# Nanobody swaps against an Actinomycetes cupin domain protein

An isoleucine on a loop, just past the end of a short hydrophobic strand, was the landmark of this site: the starting nanobody met both its side chain and its backbone. It belonged to the target, an (S)-ureidoglycine aminohydrolase cupin domain-containing protein from Actinomycetes. All structures and binding effects described here were computed, and none was measured.

Target sequence: MTISDVQVLAKGEGVAVIPPPTDYAEVSPGWREVEHRARLEVPGALAAAWEGVPGSVRIPRWPYHEVCVLLRGRVAIEDAEGGRREFGAGESFLVPAGFDGWWHTLEATEKIFVAIPGGAA

Starting nanobody (VHH) sequence: QVQLQESGGGLVQPGGSLRLSCAASGFTFEDYTMYWVRQAPEKGLEWVSTIESIDGRPYYKDSVKGRFTVSRDNAKNTLYLQMNSLKPEDAAQYYCAREHKFFWFDEYRGQGTQVTVSS

Predicted structure:
Amino acid sequence: MTISDVQVLAKGEGVAVIPPPTDYAEVSPGWREVEHRARLEVPGALAAAWEGVPGSVRIPRWPYHEVCVLLRGRVAIEDAEGGRREFGAGESFLVPAGFDGWWHTLEATEKIFVAIPGGAA
Amino acid sequence: QVQLQESGGGLVQPGGSLRLSCAASGFTFEDYTMYWVRQAPEKGLEWVSTIESIDGRPYYKDSVKGRFTVSRDNAKNTLYLQMNSLKPEDAAQYYCAREHKFFWFDEYRGQGTQVTVSS
């Protein structure tokens, strides 16, 4: 392996993947996102840059531990009881696998995320 | 059942053009983001282009930007790839795909169409 095997995580790099809306239990009108995925040959793992516009998705069971590093914008994570926390540019957080809640994109947002396979369903 | 059929491949000289088509059936085509991928002999699958279901916004691998144009005709359930200024490195079997999991275990692709570029 050489330096040419090192992959950039950024908008416009890697593979542009758009998750189908059926991946979510609920999707707000106008929801739009793009994952710019690196090639990562580890089952269940992802490394990507992400961009999204304002909107919300319902995820009853977060499929992986997801580390998010916000580059620009603002998001909120909301649990099933209505507990809510907002994060802005420069902040990082982990949503644990199995978390039951919402992802809210509050303004145009860019992040880096890493999906780590969870052992628990 | 979901069916995808690619066509329009062939032999061209460097700098030539081809237009690939992908006929889709068995699903509501206009609701799905569609992908073009390719595979050269003894190499893995390589992403080429993505086109959104909403607005038809295209995305391209850097090496094909400005040379390739992805488009769709939802009335005809057909995906297209216009390939201009073809290079020897573009020679591959080309596939269309519906699922974003294509690089891992995608079951929704056709048999492909061969593009050969030789002087």
């Amino acid at each position: 392996m050489t330096i040419s095997d090192v992959q950039v995580l950024a908008k416009g790099e890697g593979v542009a993947v758009i998750p189908p809306p059926t991946d979510y239990a609920e999707v707000s009108p106008g929801w739009r996102e793009v994952e710019h995925r690196a090639r990562l040959e580890v089952p269940g793992a992802l490394a990507a840059a992400w961009e999204g516009v304002p909107g919300s998705v319902r995820i009853p069971r977060w499929p992986y531990h997801e580390v998010c590093v916000l580059l620009r914008g603002r998001v909120a994570i909301e649990d099933a009881e209505g507990g809510r926390r907002e994060f802005g540019a420069g902040e990082s957080f982990l949503v644990p696998a199995g978390f039951d809640g919402w992802w809210h994109t509050l303004e145009a947002t860019e992040k880096i995320f890493v999906a780590i396979p969870g052992g628990a369903a | 059942q979901v069916q995808l059929q690619e066509s329009g491949g062939g032999l061209v000289q460097p700098g030539g053009s081809l237009r690939l088509s992908c006929a889709a059936s068995g699903f509501t085509f206009e609701d799905y983001t569609m992908y073009w991928v390719r595979q050269a002999p003894e190499k893995g699958l390589e992403w080429v282009s993505t086109i959104e279901s909403i607005d038809g916004r295209p995305y391209y691998k850097d090496s094909v930007k400005g040379r390739f144009t992805v488009s769709r005709d939802n009335a005809k359930n057909t995906l297209y790839l216009q390939m201009n200024s073809l290079k020897p490195e573009d020679a591959a079997q080309y596939y269309c795909a519906r699922e974003h999991k294509f690089f891992w275990f995608d079951e929704y692709r056709g048999q492909g169409t061969q593009v050969t570029v030789s002087s």

Residues were numbered sequentially along each chain, without an antibody numbering scheme.

In the starting model, that isoleucine, target I18, lay against binder T33 and E52, while binder Y35 hydrogen-bonded to its backbone. The preceding target stretch, G14 to V17, was covered by binder W47, T50, Y59 and H100. Target arginines also took part: R32 met binder E52 and R57, R37 lay against binder W104, and R39 had a backbone hydrogen bond with binder L45. Each candidate was made from the running best, initially this starting design, and compared with it.

## Y35L

Y35L, in the binder's CDR1, was predicted to be strongly deleterious. The tyrosine had hydrogen-bonded to the backbone of target I18, and with leucine the nanobody could not be placed reliably. Leucine's shorter side chain has no polar group, so loss of that bond was a plausible cause. The swap was dropped.

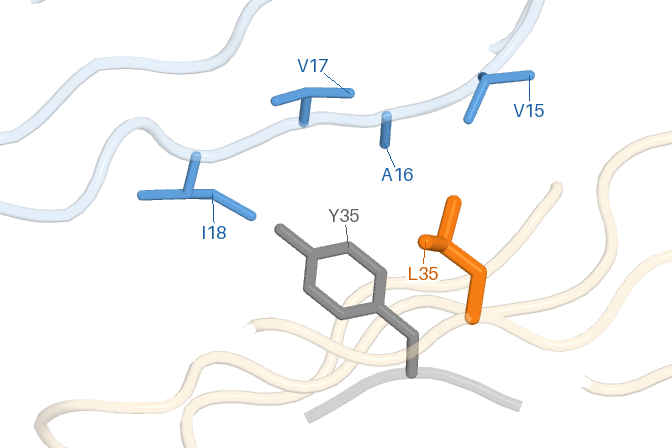
Y35L beside target V15, A16, V17 and I18, with the old side chain gray, the new one orange and the target's residues blue. Only one of the repeated predictions is pictured each time, with dashes for its possible hydrogen bonds; the text counts only contacts that most of the models share.

## Y35M

Predicted affinity decreased sharply with Y35M, and the starting design remained the running best. No dependable binding geometry emerged. Methionine is flexible enough to adapt to many hydrophobic surfaces, but flexibility apparently could not replace the tyrosine's hydrogen bond to the target I18 backbone.

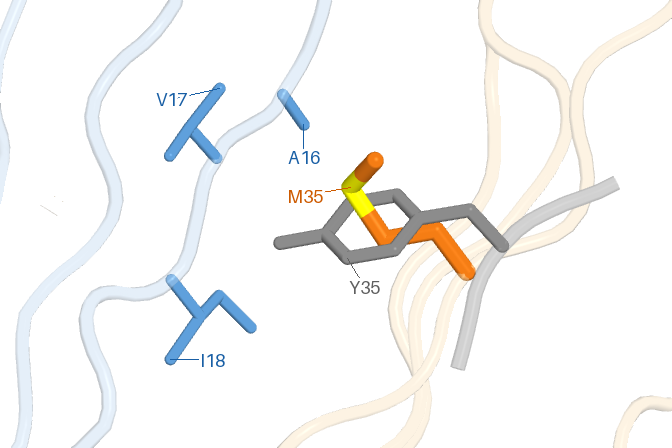
Y35M with target A16, V17 and I18.

## T50F

The CDR2 swap T50F was heavily disfavored by the calculation and was not kept. Threonine had hydrogen-bonded to the backbone of target A16, in the strand, whereas the candidate's placement was uncertain. Phenylalanine removed the hydroxyl and added a large ring where the chains approached closely, and either change could have been responsible.

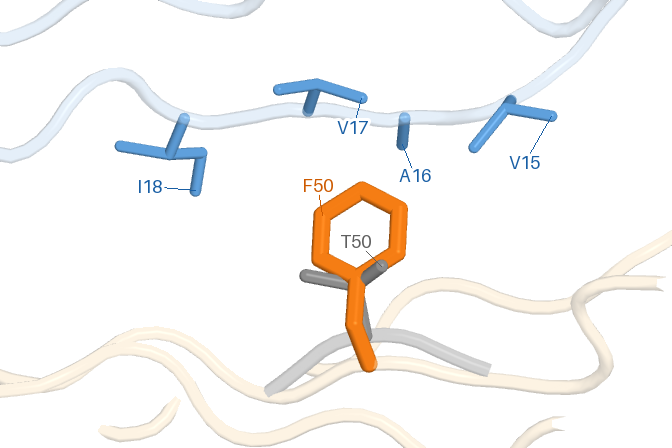
T50F laid onto the earlier design's pose, with target V15, A16, V17 and I18.

## Y59D

Y59D, also in CDR2, was expected to hurt binding badly. The tyrosine had rested on target A16 and V34, both nonpolar strand residues, and the aspartate version gave no trustworthy complex. A short, charged side chain would probably cover little of this patch and be costly to strip of water. Y59 stayed.

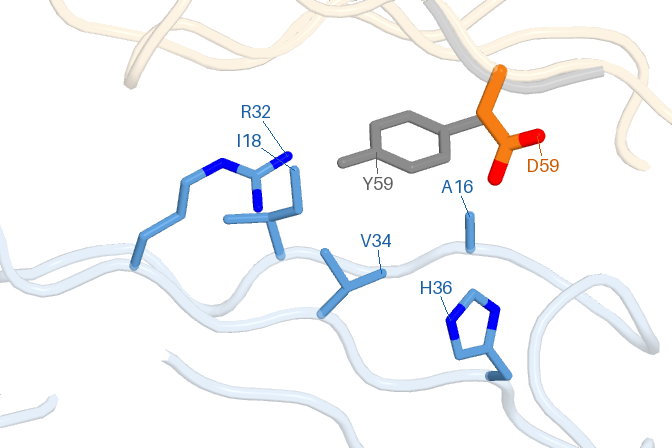
Y59D superimposed on the earlier design's pose, with target A16, I18, R32, V34 and H36.

## E52Q

The calculation strongly disfavored E52Q in CDR2, leaving the running best unchanged. Glutamate had lain against target I18 and formed a salt bridge with target R32. With glutamine, the binding mode was unresolved. Because glutamine has nearly the same size and shape, the result pointed to the negative charge as the useful feature.

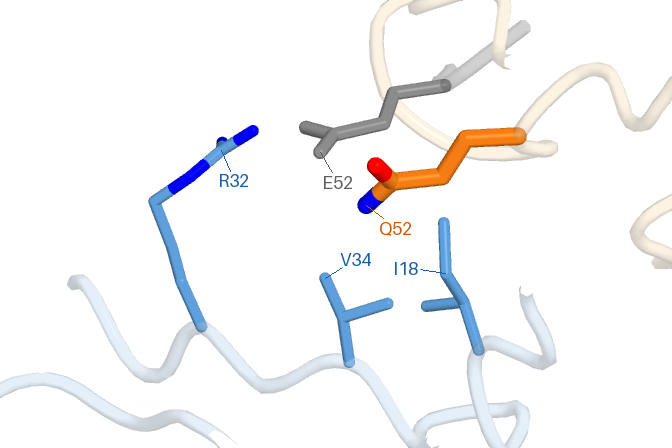
E52Q with target I18, R32 and V34.

## H100S

In CDR3, H100S brought a large decrease in predicted affinity and was discarded. Histidine had sat against target V17 and P20, but the serine candidate's position was too uncertain to assign contacts. A small polar side chain may have been a poor cover for these nonpolar residues.

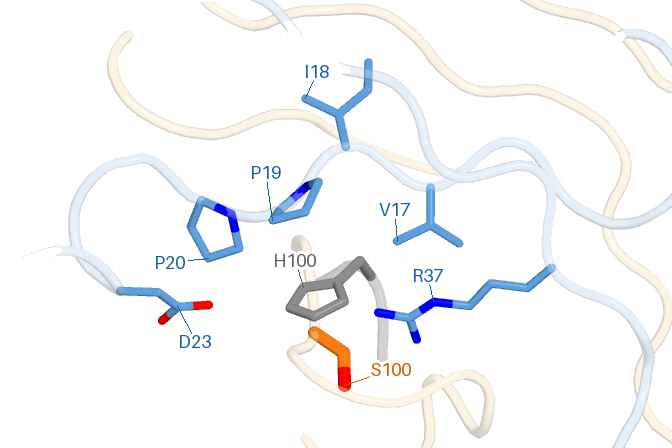
H100S with target V17, I18, P19, P20, D23 and R37.

## Y59I

Y59I was predicted to be highly deleterious, so the tyrosine was retained. Its contacts with target A16 and V34 gave way to a model with no reliable docking arrangement. Hydrophobicity alone seemed insufficient here, perhaps because branched isoleucine lacks the reach, flat face and hydroxyl of tyrosine.

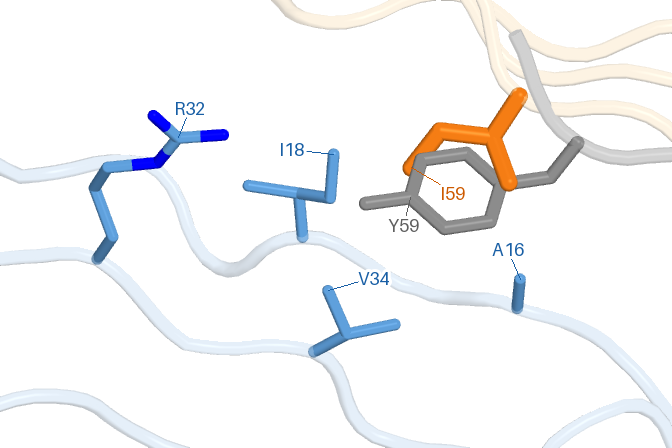
Y59I with target A16, I18, R32 and V34.

## R57S

R57S, in CDR2, was expected to hurt considerably and was not carried forward. Binder R57 had touched target R32, bringing like charges close together, yet serine left the complex poorly defined. Arginines can stack their flat guanidinium groups despite their charge, so the contact may have been worth more than the repulsion cost.

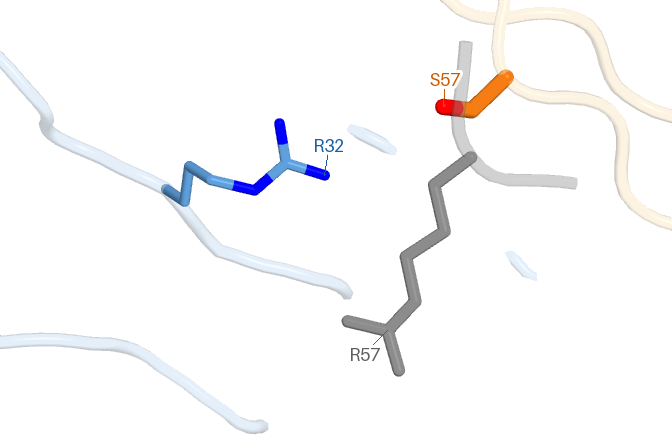
R57S with target R32.

## Y59F

Predicted affinity fell steeply with Y59F, and the running best stood. Phenylalanine preserved the ring that had lain on target A16 and V34, but no convincing bound arrangement was found. The starting contacts did not explain this, since they included no hydrogen bond from Y59. Taken with the aspartate and isoleucine results, it suggested that the hydroxyl at the ring's tip mattered.

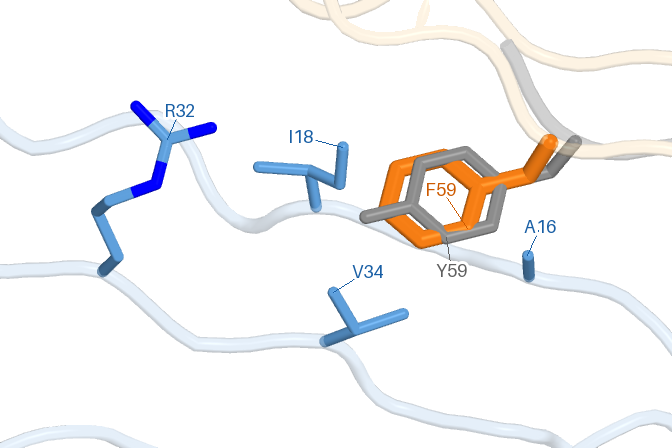
Y59F with target A16, I18, R32 and V34.

## R57K

R57K was strongly disfavored by the calculation and was set aside. Where arginine had leaned on target R32, the lysine candidate could not be positioned with confidence. Neither removing the charge with serine nor keeping it with lysine was tolerated, which implied a role for arginine's particular shape or hydrogen-bonding ability.

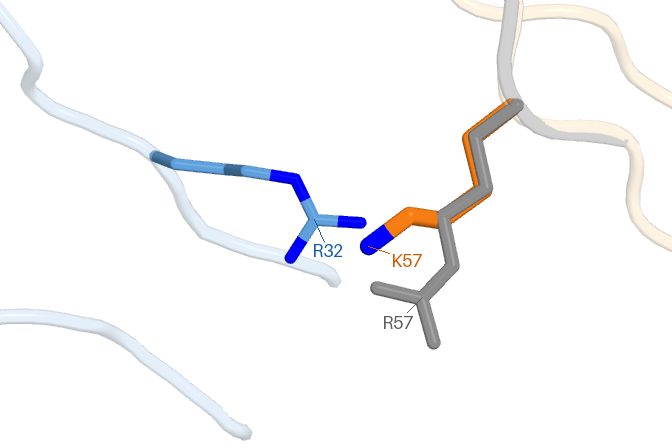
R57K laid onto the earlier design's pose, with target R32.

## H100G

H100G was predicted to be deleterious, and the starting design continued as the running best. Histidine's packing against target V17 and P20 shrank to a glancing contact between glycine and P20, consistent with a need to cover this nonpolar surface. The contacts did not explain why glycine fared less badly than serine.

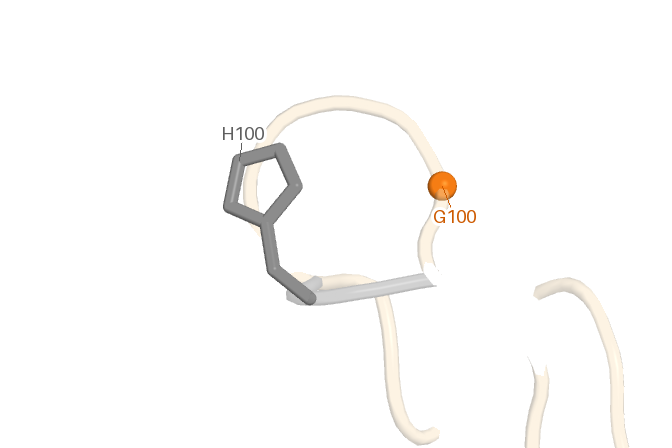
H100G with the old binder laid onto the new pose and no target residue near enough to be drawn.

## E52F

A large loss of predicted affinity followed E52F, which was rejected. Glutamate had contacted both I18 and R32 on the target, while the phenylalanine model settled on no credible interface. A ring could in principle lie against either residue, but it could not form the salt bridge, the same likely deficit as with glutamine.

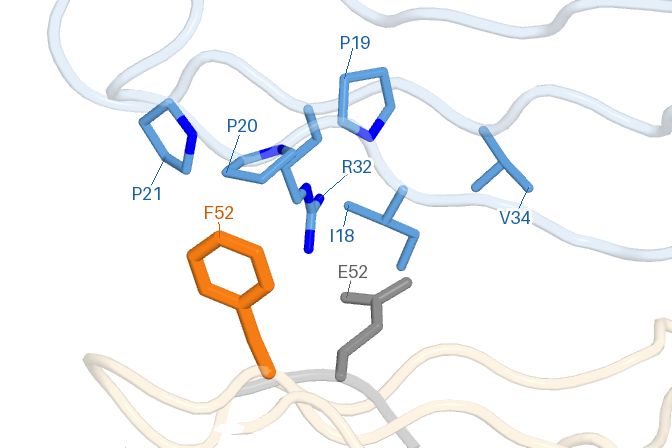
E52F with target I18, P19, P20, P21, R32 and V34.

## Y35V

Y35V was expected to hurt severely and was not adopted. Valine's side chain could not reproduce the hydrogen bond to the target I18 backbone, and the nanobody's orientation became uncertain. Leucine, methionine and valine all removed ring and hydroxyl together, so the contributions of those features could not be separated.

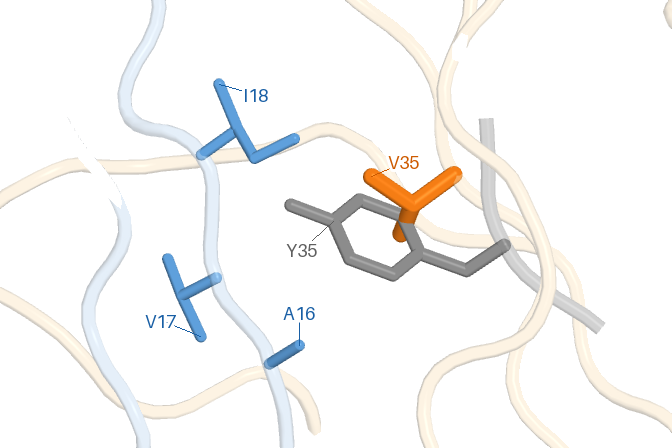
Y35V with target A16, V17 and I18.

## H100Y

H100Y was predicted to be beneficial and became the running best. Histidine had contacted target V17 and P20, whereas tyrosine lay against target V15 and V17. Alternate residues in a strand point the same way, so these valines offered a continuous nonpolar surface, which the larger ring probably covered better.

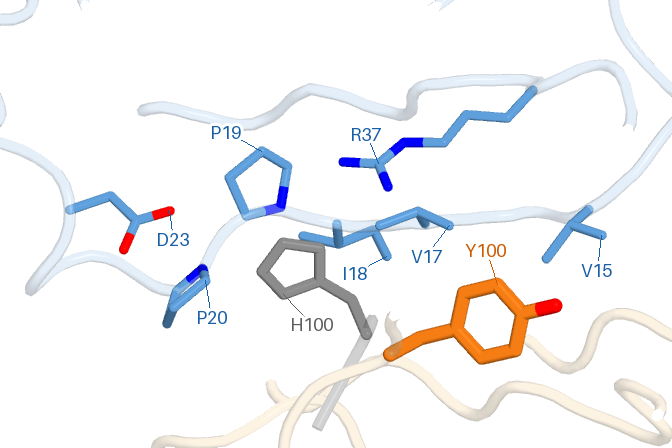
H100Y with target V15, V17, I18, P19, P20, D23 and R37.

## Y100L

Predicted affinity increased with Y100L, which replaced the tyrosine candidate as the running best. Leucine kept the contact with target V17, gave up target V15 and gained a backbone hydrogen bond with target R37. An aromatic ring was evidently unnecessary. Since leucine's side chain cannot hydrogen-bond, it may have helped by fitting V17 while letting the CDR3 main chain settle against the target.

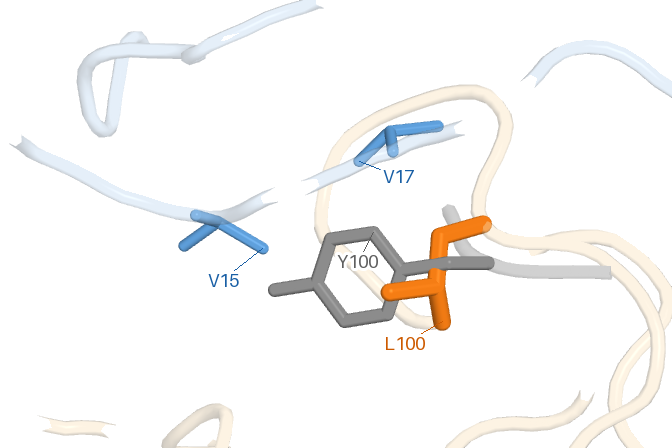
Y100L with target V15 and V17.

## T50Q

T50Q, made on the L100 design, was predicted to be strongly deleterious and was dropped. Threonine had bonded to the target A16 backbone, but glutamine yielded no well-defined complex despite its own hydrogen-bonding groups. Together with T50F, this suggested that the position needed a polar group on a short side chain.

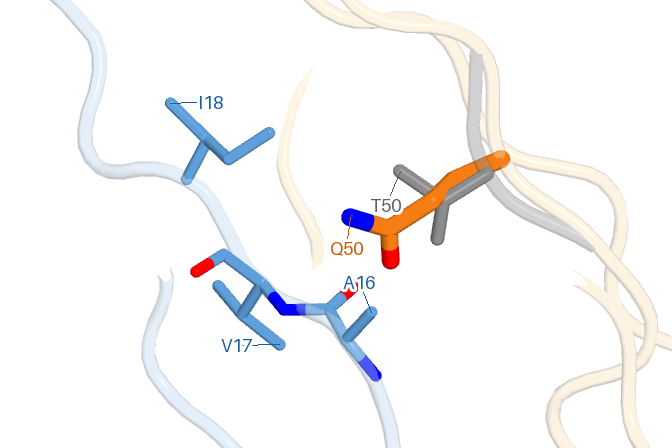
T50Q superimposed on the earlier design's pose, with target A16, V17 and I18.

## E52W

The calculation heavily disfavored E52W, and the L100 design remained the running best. Glutamate's contact with target I18 and salbridge to target R32 had no dependable counterpart in the tryptophan model, whose placement was uncertain. Bulk may have contributed, but loss of the negative charge was the feature shared with glutamine and phenylalanine.

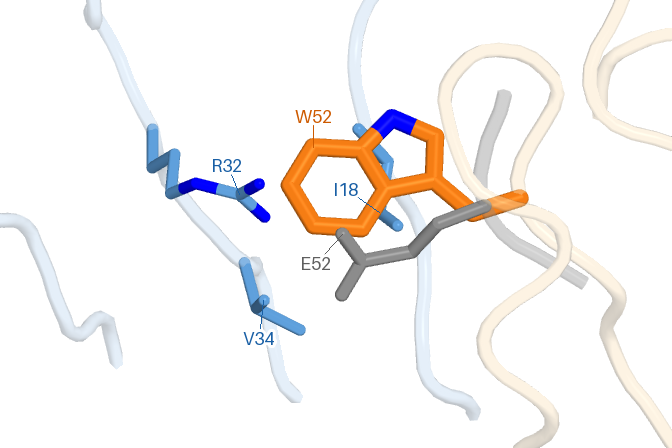
E52W with target I18, R32 and V34.

## T33V

T33V, in CDR1, was expected to hurt binding and was not kept. Threonine and valine are similar in shape, and both rested against target I18, so the contacts did not account for the difference. The hydroxyl may have suited nearby water or supported the binder's loop.

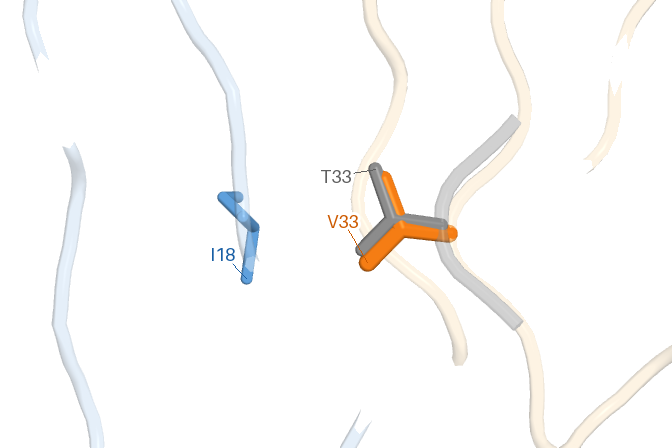
T33V with target I18.

## The overall best: H100L

The overall best differed from the start only by H100L, reached through H100Y and then Y100L. The calculation favored it over the starting design by a wide margin, although its predicted interface was only moderately confident.

Final nanobody sequence: QVQLQESGGGLVQPGGSLRLSCAASGFTFEDYTMYWVRQAPEKGLEWVSTIESIDGRPYYKDSVKGRFTVSRDNAKNTLYLQMNSLKPEDAAQYYCARELKFFWFDEYRGQGTQVTVSS

CDR3 engaged more of the target in this model. Binder L100 and K101 both made backbone hydrogen bonds with target R37. Binder F102 lay against target G44, A45 and L46, and binder F103 against the target loop residues E41, V42 and P43. Binder W104, originally on target R37, now met target V15 and R39. The predicted gain may therefore have come from the seating of the whole loop as well as from leucine itself.

Elsewhere, binder Y35 added contact with target V17, and binder Y59 hydrogen-bonded to target R32, a possible clue to the Y59F result. Binder R57 stayed near R32 but no longer packed against it, which left the stacking explanation tentative.

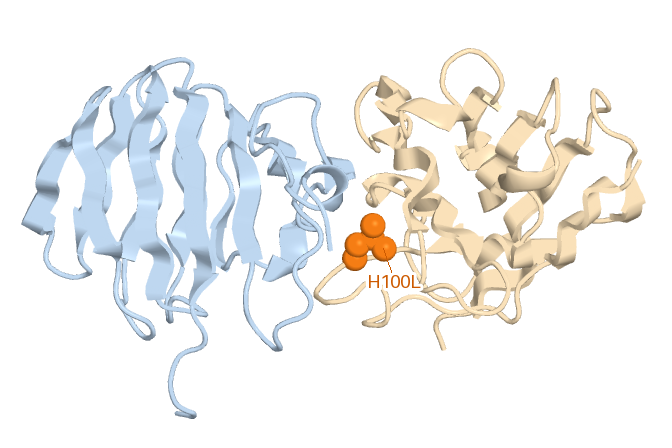
The whole final complex, with the target pale blue, the binder pale orange and the side chain changed by H100L as orange spheres.

## What this target wanted from a binder

The predictions favored a binder that covered the target's V15 to I18 stretch while hydrogen-bonding to its backbone. On the binder, that meant tyrosine at 35 to reach target I18, a compact threonine at 50 beside target A16, and threonine over valine at 33. Around target R32, they favored a negatively charged glutamate at binder position 52, tyrosine with its hydroxyl at 59, and arginine at 57 despite the like charges. At binder position 100 they preferred a substantial hydrophobic side chain against target V17, with leucine the best of those tried. Binder L45, W47 and K101 to W104 also contributed modelled contacts, but were never varied.

The predictions disfavored very small residues at binder position 100, larger ones at 50, aliphatic replacements for Y35 or Y59, and any tested loss of the charge at 52. Even the conservative swaps E52Q, R57K and Y59F carried large predicted penalties, so chemical resemblance was a poor guide to what the surface around target R32 would tolerate.